# A nanobody interface with a DUF2007 domain

The target is a DUF2007 domain-containing protein from Membranihabitans.

Target sequence: MKLVHTTQDRITANIIKAELENNNIETVIMDKKDSAINSFGFLEIYVTDPEFELAKKVVHETLEEHAEE

Starting nanobody (VHH), numbered sequentially along the chain: QVQLVESGGGLVQAGGSLKVSCAASGRTSIIAVTAWFRQAPGKEREFVSGISRGGSTYYADSVKGRFTISRDNTKNTVSLQMDSLKPEDTAVYYCAAISSSLIPAEDAEYYYYWGQGTQVTVSS

Predicted starting complex, target first:
Amino acid sequence: MKLVHTTQDRITANIIKAELENNNIETVIMDKKDSAINSFGFLEIYVTDPEFELAKKVVHETLEEHAEE
Amino acid sequence: QVQLVESGGGLVQAGGSLKVSCAASGRTSIIAVTAWFRQAPGKEREFVSGISRGGSTYYADSVKGRFTISRDNTKNTVSLQMDSLKPEDTAVYYCAAISSSLIPAEDAEYYYYWGQGTQVTVSS
């Protein structure tokens, strides 16, 4: 599996996951935490290798439509 | 849409300097990292330098100390100042961008937005 996007915003991660699944791309979100000193996590979004190029397109089009940064 | 346009390439003598620039337009607020890659004939595209939205800078070992990446927030422009140029720096220089700063900055396959490239030629 390949990492296609990271974010600290769970709402953004869930929107991206929904759009990837609407495109029939199997998606895994992993909640990552740093060491005990830094317990804030970030979310990693993974797709399978064959779907990576399409997934990049879906992710970026989603962000262009839903950007709140 | 996000669009990237490079400028500033040209011919320069070895030891000289050149500045290349990358202008971003469209929904640029989603850009987290802007980077320069280069590709010489018959070679694979290689990472040169990158800059994050937070201001962190990254350099390939081969250009460290000679190249300086910077961002002009008033023009949505990322620039690469190239000093002490060598013939081996001859390549097409590409601007690239991605929406995430935690993806490996040196790996071209993770970048989504790409410019058309600008030719830099360093004569001996």

All structures and binding effects described here are computed predictions, not measurements.

## The CDR3 tyrosines and the target helix

The first variant applies Y113H to the starting design, which serves as the template until a variant improves on it. In the binder's CDR3, Y113 rests against the target's helical H60 and E64 and hydrogen-bonds to E64. Per the model, Y113H probably lowers affinity sharply. No reliable bound arrangement emerges. Histidine is aromatic and polar, but it may be too short to cover H60 and reach E64.

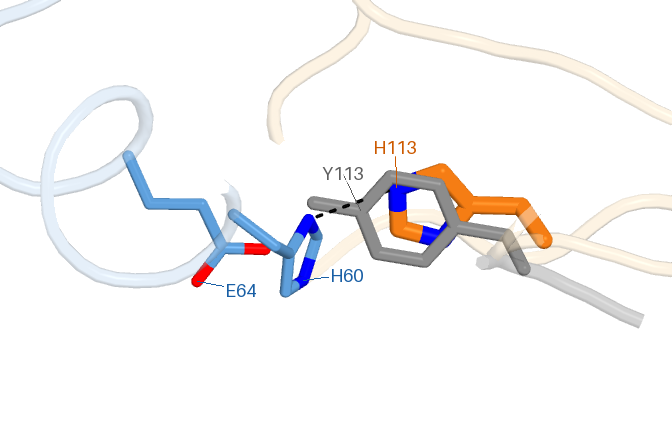
Y113H beside target H60 and E64, with the old side chain in gray, the new one in orange and target residues in blue. Each close-up shows one of several predicted models, with close polar atoms joined by dashes; the discussion ignores those that don't recur across predictions.

Y110R replaces a CDR3 tyrosine that lies against F52 on the same target helix. By the model's reckoning, this variant is about as good a binder as the template. Arginine leaves F52 and only grazes target L3 and K56, while binder I103 loses its packing on L3. The tyrosine's contact with F52 appears dispensable, and the template is unchanged.

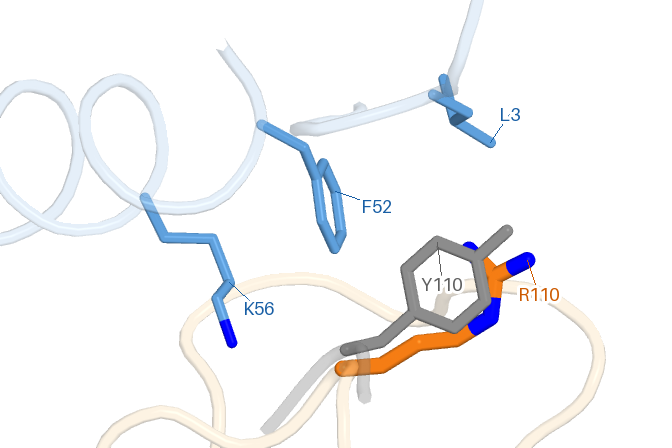
Y110R with target L3, F52 and K56.

Y113I puts a branched aliphatic side chain in place of the tyrosine that meets target H60 and E64. Provided this mutation is present, the binder's hold is predicted to loosen greatly. The model cannot place the binder with confidence. Taken with histidine, this suggests that neither a small polar ring nor hydrophobicity alone replaces tyrosine's combination of reach, flat surface and hydroxyl.

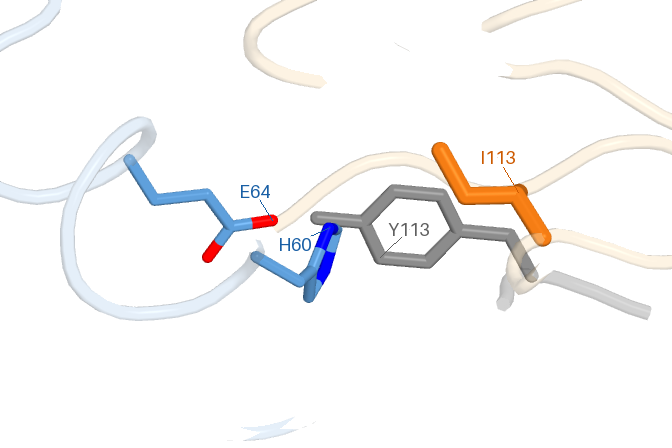
Y113I with target H60 and E64.

Y110F removes just the hydroxyl from the binder ring that touches target F52. With the template as the baseline, predicted affinity stays about level. Phenylalanine still lies against F52, so the hydroxyl seems to contribute little. The template keeps its tyrosine.

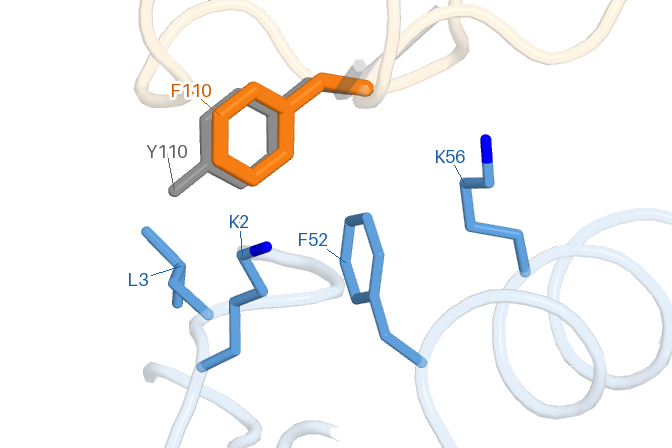
Y110F with target K2, L3, F52 and K56.

Y112Q alters the CDR3 tyrosine that spans K56, K57 and H60 on the target helix. Per the model, it probably causes a large loss of affinity, and no dependable complex is found. A broad ring can lie across the hydrocarbon stems of lysines and a neighboring histidine, a role that a narrow, flexible glutamine likely cannot fill.

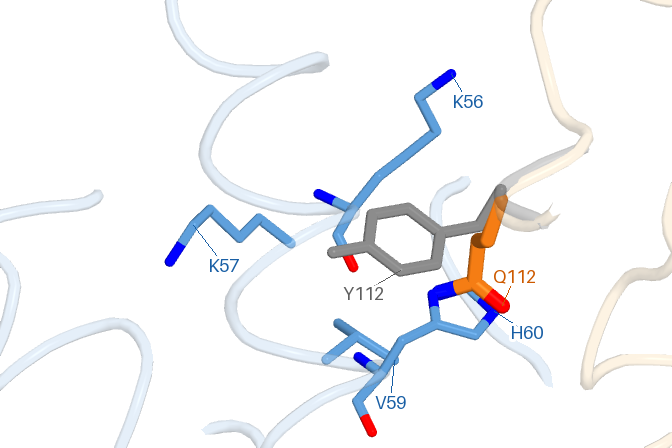
Y112Q laid onto the earlier design's pose, with target K56, K57, V59 and H60.

## CDR3 between helix and strand

I98D introduces a negative charge in CDR3, where isoleucine only brushes target H60. By the model's reckoning, this variant is a stronger binder, and it becomes the template. D98 forms a salt bridge with target K56 and a hydrogen bond with H60. Binder S99 gains packing and a backbone hydrogen bond with H60, and R27 in CDR1 settles against target A67. In exchange, binder I103 loses its packing on L3, and binder E109 loses its contacts with F52 and K56. The likely benefit is that a carboxylate complements this basic, polar patch where isoleucine offered little.

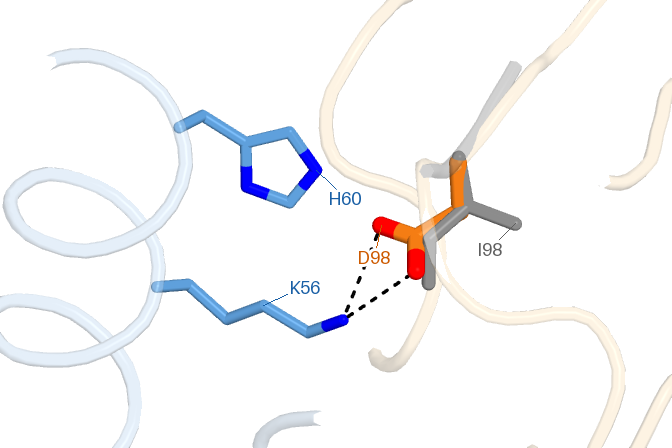
I98D with target K56 and H60.

S101Y enlarges a CDR3 serine that has only glancing contact with T6 on the target strand. With this mutation present, the binder's hold is expected to stay much the same. Y101 makes a backbone hydrogen bond with T6, but the ring finds no steady packing partner, which may explain the lack of gain. The mutation is not carried forward.

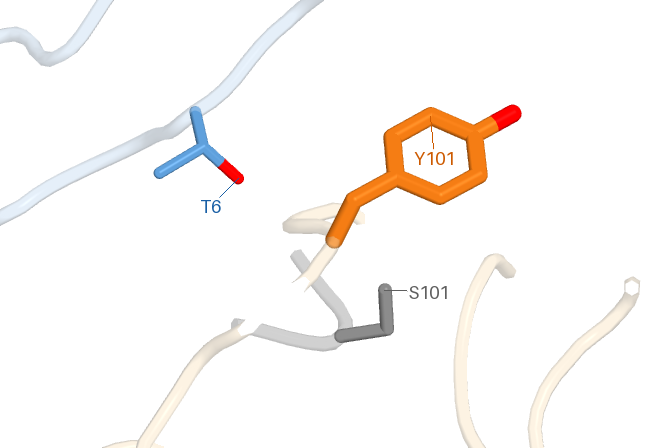
S101Y with target T6.

Y110W enlarges the binder ring that, in the current template, touches target F52 and has a backbone hydrogen bond with K56. Against that baseline, Y110W raises predicted affinity and joins D98 in the template. Tryptophan keeps the hydrogen bond and trades F52 for packing on target L3, V4 and K56. Its fused rings apparently bridge strand and helix, which neither phenylalanine nor arginine did firmly in the starting design.

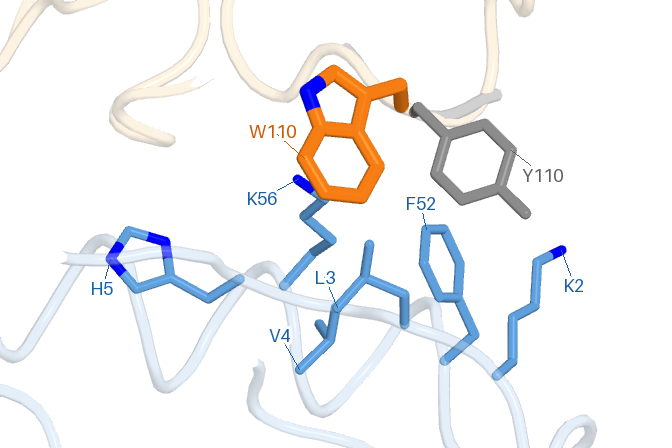
Y110W with target K2, L3, V4, H5, F52 and K56.

S99L changes a CDR3 serine that sits against target H60 and hydrogen-bonds to it through both side chain and backbone. Per the model, S99L probably weakens binding severely. The variant has no trustworthy docked position. Leucine adds bulk and removes a hydroxyl, and this variant alone cannot separate the two effects, though crowding is plausible so close to the helix.

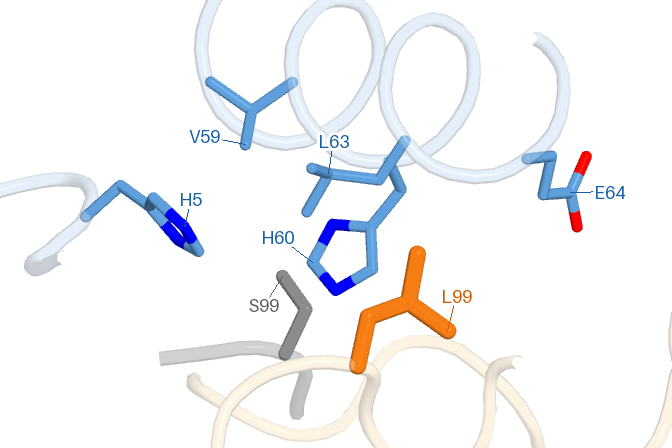
S99L with target H5, V59, H60, L63 and E64.

L102G removes a CDR3 side chain that leans on target T6 and F42. By the model's reckoning, the variant binds more strongly than the template, which it replaces. Glycine barely reaches target L3 and T6. Nearby, binder S100 gains packing on target H5, while binder R27 loses a hydrogen bond to the backbone of target E64. These contacts do not fully explain the gain, but a smaller, more flexible residue may let the loop settle against the strand.

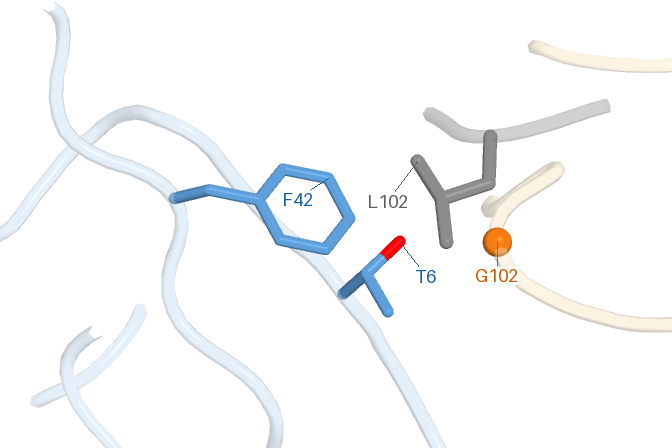
L102G with target T6 and F42.

## CDR2 and the CDR3 contact surface

G54D adds a charge to the binder's CDR2, at a glycine with no persistent target contact. With D54 present, the binder's hold is predicted to remain about the same. Aspartate finds no steady partner either, so the position seems to lie outside the working interface. The template retains glycine.

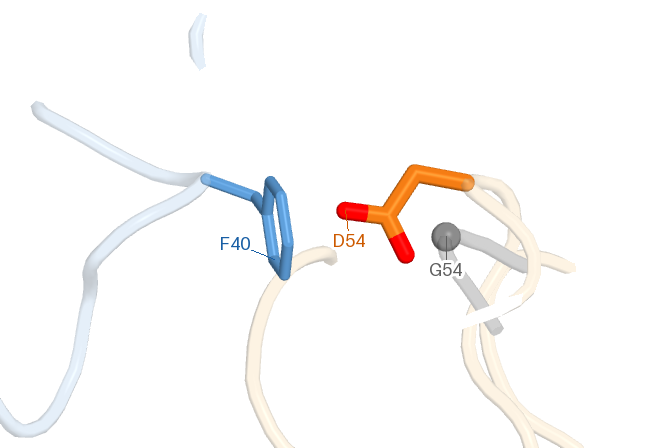
G54D with target F40.

S99A removes the hydroxyl from the binder serine, which in this template hydrogen-bonds to target H5 and H60 and also engages H60 through packing and a backbone bond. With the template as the baseline, computed affinity is essentially unchanged, and serine stays. Alanine preserves the packing and backbone bond but loses the side-chain hydrogen bonds. Those therefore seem expendable, pointing to size as the likelier problem with leucine.

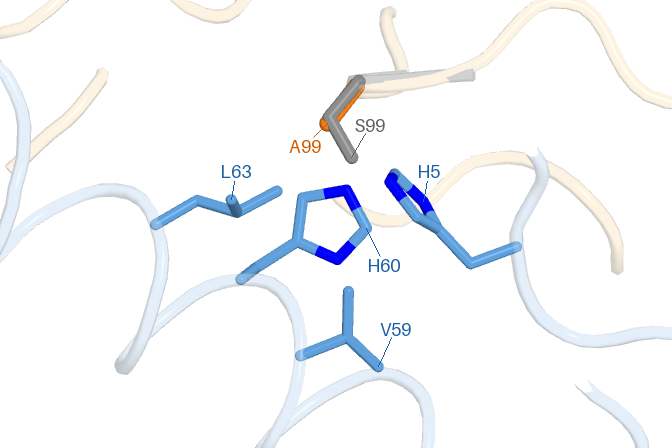
S99A with target H5, V59, H60 and L63.

Y112E places a carboxylate where the binder's tyrosine covers target K56, K57 and H60. Per the model, affinity probably falls steeply, and no convincing complex forms. Glutamate might seem a natural partner for lysines, yet it fares as poorly as glutamine. The inference is that this position needs the ring's packing surface, for which opposite charge is no substitute.

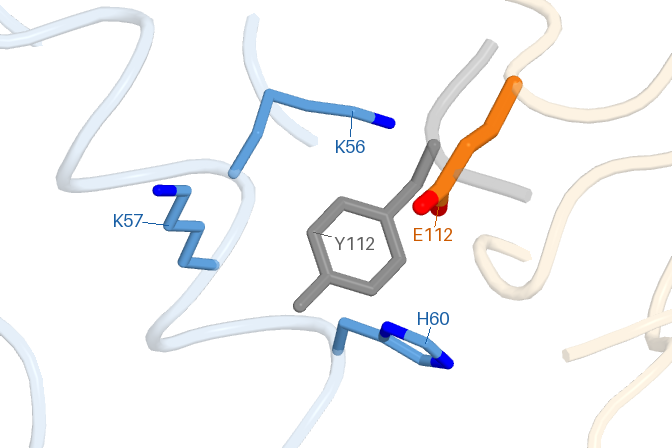
Y112E with target K56, K57 and H60.

S101Y is now applied to the template containing W110 and G102, where the serine still only skims target T6. By the model's reckoning, the variant binds about as well as the template. The backbone hydrogen bond with T6 reappears, and binder S100 gains packing on T6. The ring again has no steady partner, and the mutation is left out.

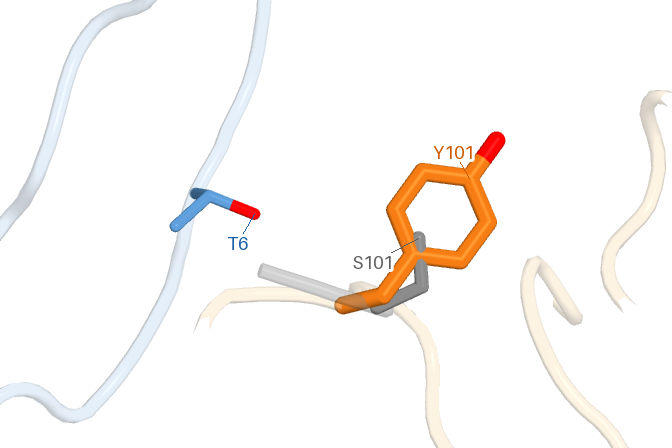
S101Y with target T6.

## CDR1 and the target's C-terminal region

I30L moves the branch point of a CDR1 side chain that rests on L63 of the target helix. Provided leucine is present, the binder's hold is predicted to loosen greatly. L30 touches both L63 and E64, binder R27 regains its bond to the E64 backbone, and binder S101 meets target F42. Meanwhile, binder S99 and W110 lose their packing on target H60 and K56, respectively. The contacts do not readily explain so large a drop, although the new shape may shift the binder at the expense of CDR3.

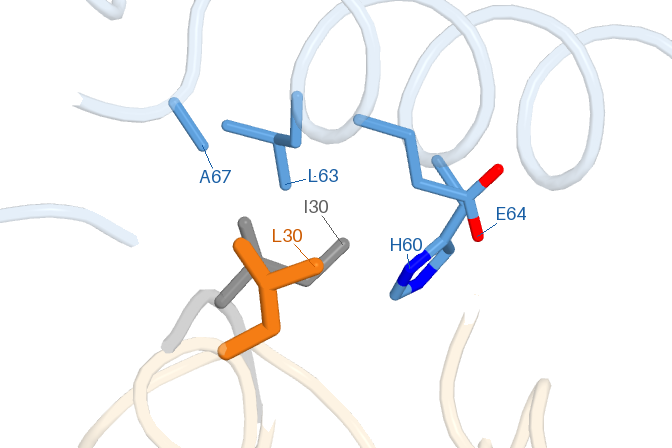
I30L with target H60, L63, E64 and A67.

S29T adds a methyl group to a CDR1 serine that lightly touches A67 and E68 in the target's tail. Relative to the template, predicted affinity stays at baseline. Threonine only grazes A67, while binder S100 gains packing on target T6. This peripheral position seems to matter little, and the mutation is not kept.

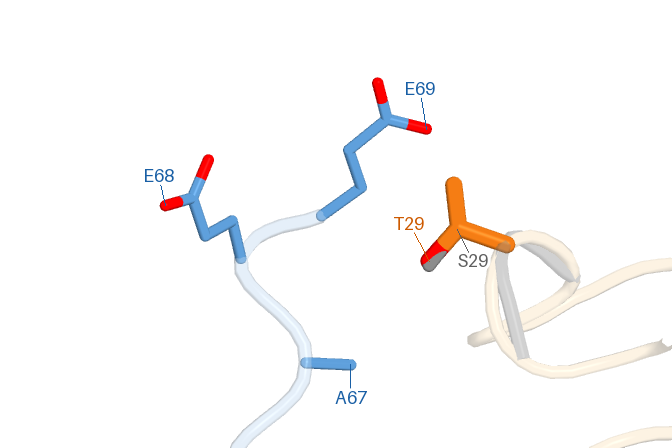
S29T with target A67, E68 and E69.

## The assembled interface

The best design combines I98D, L102G and Y110W, all in CDR3. It is predicted to bind far better than the starting nanobody, and its interface is modelled with confidence.

Final sequence: QVQLVESGGGLVQAGGSLKVSCAASGRTSIIAVTAWFRQAPGKEREFVSGISRGGSTYYADSVKGRFTISRDNTKNTVSLQMDSLKPEDTAVYYCAADSSSGIPAEDAEWYYYWGQGTQVTVSS

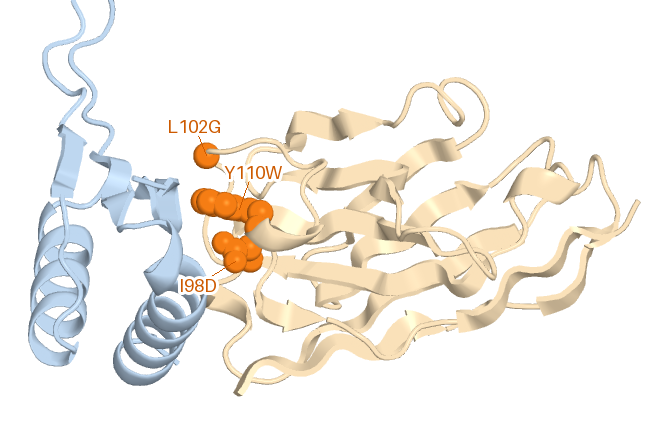
The whole final complex, with the target in pale blue, the binder in pale orange and the side chains that differ from the start as orange spheres.

## What the target wants from a binder

The predictions favor a binder that covers the target helix from K56 to E64 and also reaches the strand from K2 to T6. On the helix, they favor tyrosine at binder position 112, across K56, K57 and H60, and at 113, against H60 and E64. An aspartate at 98 complements K56 and H60, and isoleucine at 30 suits L63.

Toward the strand, they favor tryptophan at binder position 110 to link target L3 and V4 with K56, a small serine or alanine at 99, and glycine over leucine at 102. Binder S100, I103 and E109 also contact the strand, and Q1 and R27 meet target E64, though no variant tests these positions.

The modelled changes to avoid are glutamine or glutamate at 112, histidine or isoleucine at 113, bulk at 99, and even the conservative leucine at 30. The substitutions tried at 29, 54 and 101 are tolerated but bring no predicted gain.